# Reading a minibinder's interface with an AsnC family regulator

The target, an AsnC family transcriptional regulator from Gammaproteobacteria: MKLDRYERAILTTLQSDGRISNRDLAQKVGLSPSPCWRRLRELEQRGVIRGYSAQLDTEQLGFALRAFAHVSLNNHHPETVGQFDDAVRDWPEILECYMTSGDYDYMLKIVVPDMSAFEDFLTARLLQVPAIRAVNTSFVLRSMKDTTALPLD

The starting minibinder, 90 residues long: GLSLRFRARGAEVRLDLKSLIAFILQRYRKDGNALAQFRSFAKKFLPASEAEEVEAYLEEVKDSMPPEAQAEIDAFVEDLRRRRRRRRRR

The site centres on target strand R133–F139, which pairs with the binder's second strand through backbone hydrogen bonds. The binder's first helix covers target A64, L65, M115, F139 and L141, while its second helix meets target D114 and the helical face running from M115 to T123.

All structures and outcomes here are computed from models of the interface rather than measured. Each step mutates the running best and is compared with it.

## The first helix and the paired strand

Step 1 combines binder mutations R27→I and F38→W, and computed binding is far weaker. R27 forms a salt bridge with target E59 and rests against A64; isoleucine holds neither. Position 38 only grazes target M115 with either ring, and binder I24 loses its contact with M115. Losing the salt bridge or accommodating the larger ring could be costly, but the two are not separated.

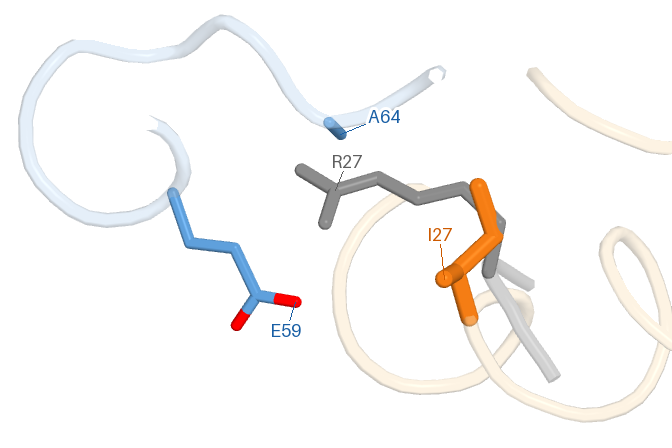
Binder R27→I beside target E59 and A64, with the old side chain gray, the new one orange and target residues blue. Throughout, dashed lines are the polar contacts of just the one model drawn; the text goes by what most predictions agree on, which may be fewer bonds.

In step 2, binder E12→D, predicted binding is essentially unaffected. The hydrogen bonds to target R133 and V135 use the backbone, so a shorter acid keeps them. Binder R9 slips off target L127 at no evident cost.

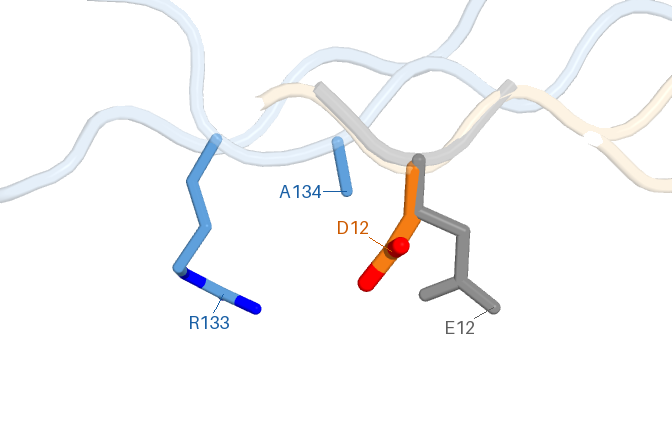
Binder E12→D beside target R133 and A134.

With Q26→L in step 3, the binder is expected to bind less avidly. Glutamine only brushes target L141, whereas leucine settles against it. That looks like a sensible hydrophobic pairing, and although binder I24 loses target M115, the contacts do not clearly explain the decline.

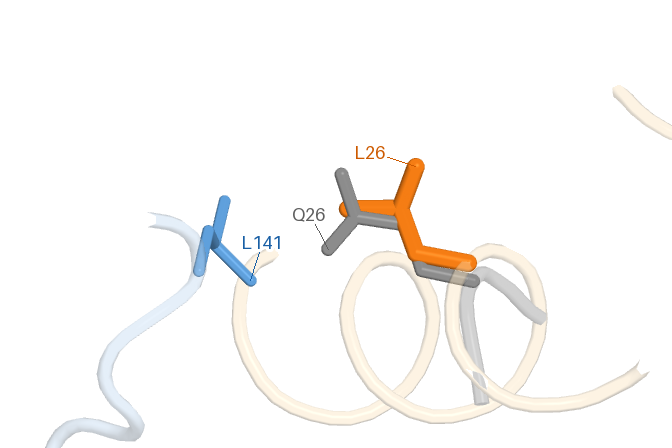
Binder Q26→L beside target L141.

Step 4, binder E12→Y, leaves computed binding about the same. The backbone bonds to target R133 and V135 persist, and the aromatic ring finds no additional partner.

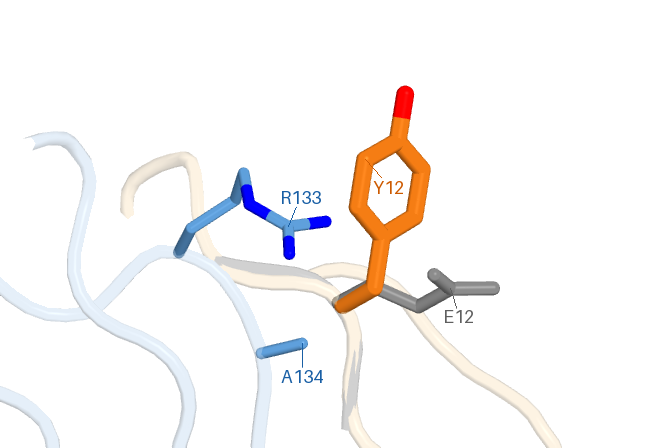
Binder E12→Y beside target R133 and A134.

In step 5, binder E12→R with S19→T, predicted binding hardly moves. Arginine keeps the strand pairing and touches target A134, but brings its positive charge near R133. Threonine preserves serine's contact with target F139, including the hydrogen bond to its backbone, and also reaches L141. Added packing and repulsion may cancel. The starting design remains the running best.

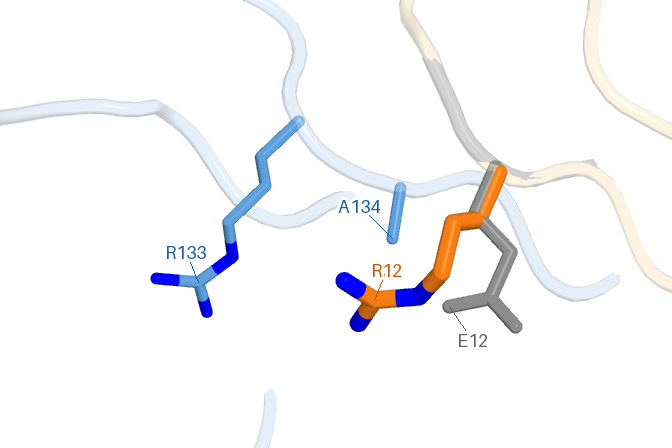
Binder E12→R beside target R133 and A134.

With D16→T and L20→Y in step 6, the binder is expected to bind far less avidly. D16 pairs with the backbone of target T137 and touches S138, while L20 nestles against M115 and F139. The mutant cannot be placed reliably, so its contacts are unknown. Tyrosine may be too bulky and polar for that hydrophobic spot, though either mutation could be responsible.

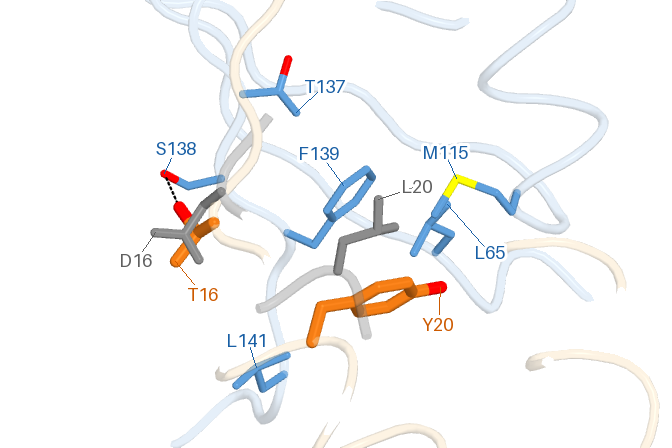
Binder L20→Y and D16→T among target L65, M115, T137, S138, F139 and L141.

## The target's helical face and the adjoining strand

Step 7, binder A8→Y, gives tighter computed binding. On the binder's first strand, alanine scarcely reaches target L127; tyrosine lies against both T123 and L127. The ring plausibly covers helical surface that a methyl group leaves open, outweighing the contacts lost between binder R9 and target L127 and between binder I24 and target M115. Y8 is carried forward.

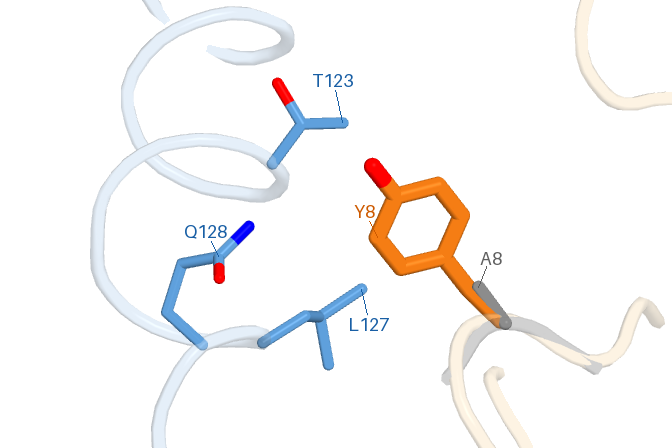
Binder A8→Y beside target T123, L127 and Q128.

In step 8, binder I24→Y with R27→E, predicted binding suffers badly. In the first helix, Y24 reaches target M115, which I24 no longer holds. E27, however, gives up the salt bridge to target E59, which it might repel, and only skims A64. Binder E12 gains target A134, but binder Q37 loses its hydrogen bonds to target D114 and the M115 backbone, suggesting that the disturbance extends to the second helix.

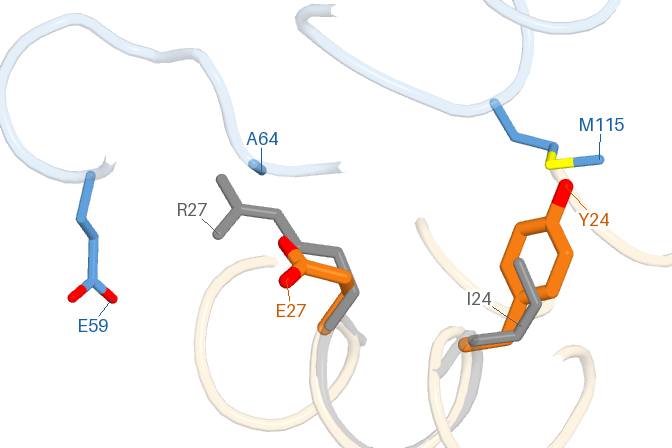
Binder R27→E and I24→Y beside target E59, A64 and M115.

With S19→V and F38→H in step 9, the binder is expected to bind much less avidly. No dependable bound arrangement emerges. Valine lacks the hydroxyl that serine and threonine can offer the backbone of target F139. F38 only grazes target M115, so histidine might instead upset the binder's own packing. Neither explanation is tested alone.

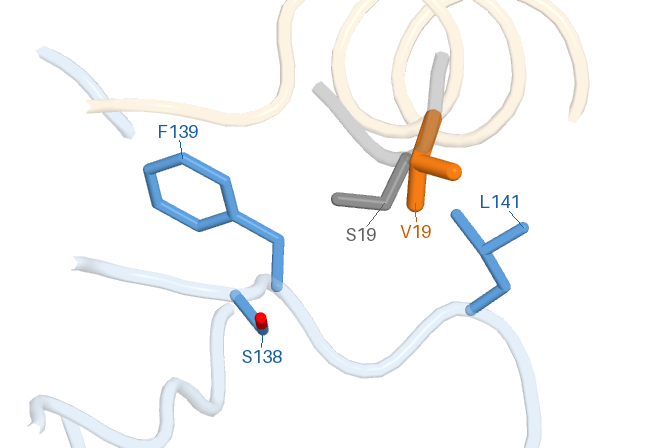
Binder S19→V beside target S138, F139 and L141.

Step 10, binder L15→S with F41→M, gives far weaker computed binding. L15, on the paired strand, sits against target F118 and T137; F41, on the second helix, covers M115, E119 and L122. The mutant's placement is uncertain, but a small polar residue and a flexible chain probably fill this largely hydrophobic centre poorly.

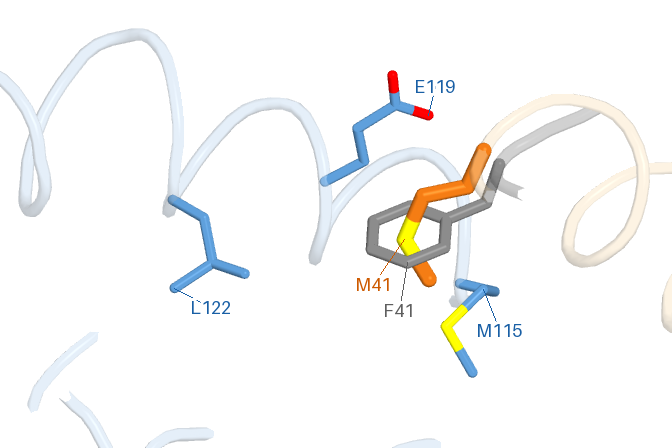
Binder F41→M beside target M115, E119 and L122.

In step 11, binder S19→Q with F45→S, predicted binding suffers heavily, again without a trustworthy model of the complex. Glutamine may be too long to reproduce serine's bond to target F139, and serine at 45 is unlikely to replace a ring lying across target E119 and T123.

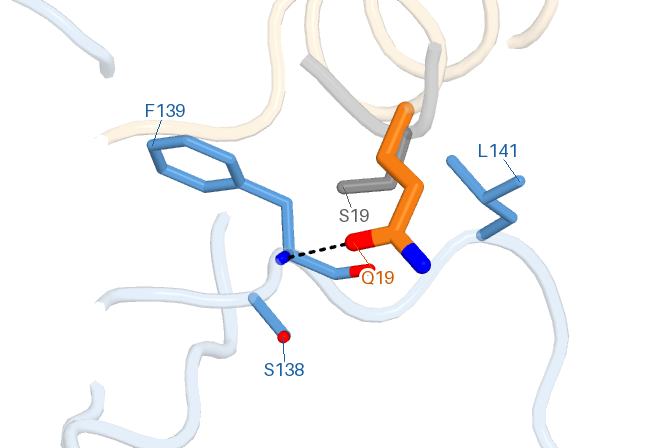
Binder S19→Q beside target S138, F139 and L141.

## Around target M115 and A64, and along the strand

With I24→T in step 12, the binder is expected to bind much as before. Neither side chain holds the target steadily, which probably explains the tolerance. Binder E12 picks up target A134 without evident benefit, and the mutation is not kept.

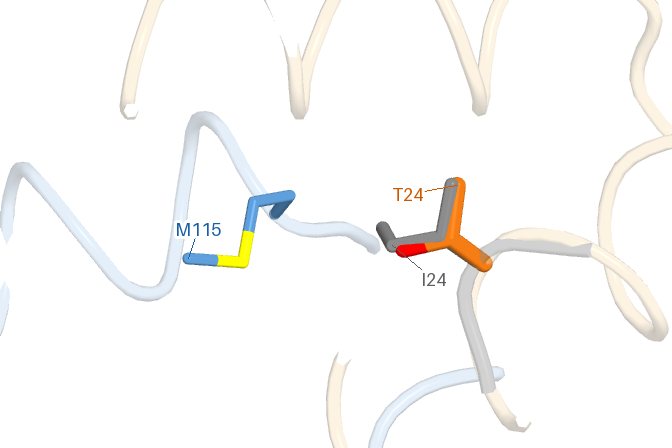
Binder I24→T near target M115.

Step 13, binder F23→W with R27→Q, gives tighter computed binding. Tryptophan retains phenylalanine's packing against target A64 and L65, extends to D114, and hydrogen-bonds to the A64 backbone, as its indole NH allows. Binder Q37 gains a bond to the backbone of target S116. Q27 loses the E59 salt bridge and only brushes A64, so that bridge is dispensable in this setting. Tryptophan is the likelier source of the gain, but is not tested alone. Both mutations join the running best.

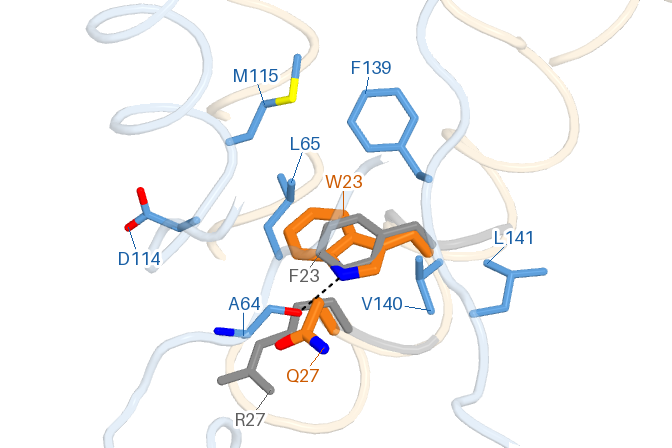
Binder F23→W and R27→Q among target A64, L65, D114, M115 and F139–L141.

In step 14, binder A11→L with Q26→D, predicted binding falls sharply. Alanine touches only target I132; leucine also reaches L127 and R133–V135. Yet binder Y8, R9 and V13 lose target T123, Q128 and L127 respectively, as though leucine crowds its neighbours off the surface. Aspartate at 26 also loses the faint contact with target L141 and may share the blame.

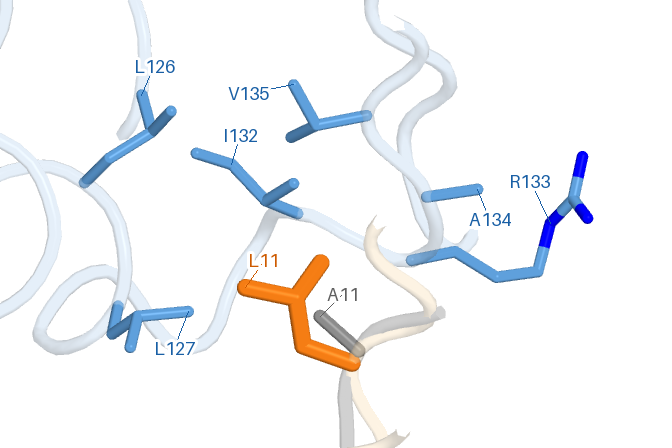
Binder A11→L among target L126, L127 and I132–V135.

With R14→Q and L15→A in step 15, the binder is expected to bind far less avidly. Glutamine keeps arginine's backbone bonds to target V135 and T137 and its contact with N136. Alanine loses target F118 and scarcely reaches T137 and F139, all of which leucine covers. Binder D16 also comes off target S138, and binder S19 off F139. The contacts point to the missing leucine, although R14→Q may contribute.

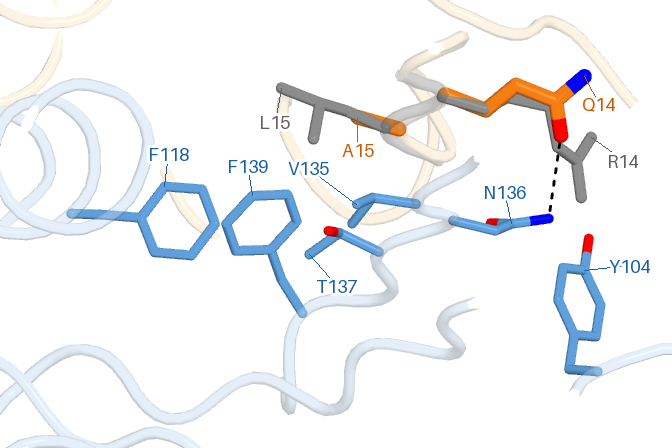
Binder R14→Q and L15→A among target Y104, F118, V135–T137 and F139.

## The whole interface

The best design comes from step 13 and carries A8→Y, F23→W and R27→Q. Its interface is confidently modelled, and its predicted binding is far better than the starting design's.

Its sequence: GLSLRFRYRGAEVRLDLKSLIAWILQQYRKDGNALAQFRSFAKKFLPASEAEEVEAYLEEVKDSMPPEAQAEIDAFVEDLRRRRRRRRRR

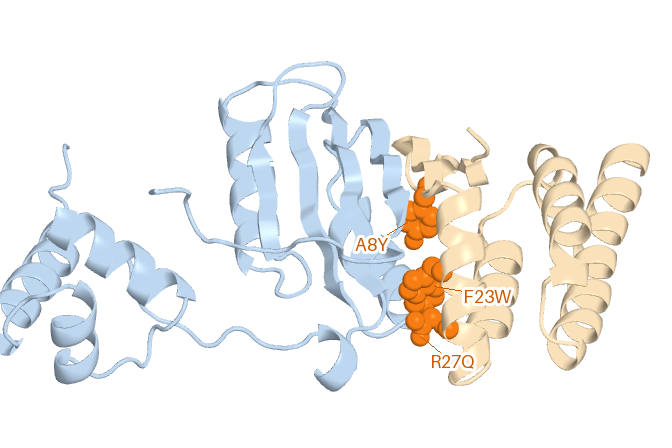
The final complex, target pale blue and binder pale orange, with binder Y8, W23 and Q27 as orange spheres.

The predictions favor a binder strand whose positions 12, 14 and 16 pair with the backbone of target R133, V135 and T137, with considerable side-chain freedom at 12. Beside it, they favor substantial hydrophobic residues at binder 15, 20, 41 and 45, and a small hydroxyl residue at 19 for the backbone of target F139. Around that centre, the preferred binder has tyrosine at 8 over target T123 and L127, tryptophan at 23 bonding to target A64 (accompanied by glutamine at 27), Q37 bonding to target D114–S116, and K44 pairing with target E119.

The changes to avoid, mostly inferred from paired mutations, are shrinking binder 15 or 45, removing the ring at 41, enlarging 11 or 20, losing the hydroxyl at 19, replacing F38, and placing acids at 26 or 27. Leucine at 26 is disfavored on its own, even though it adds a contact.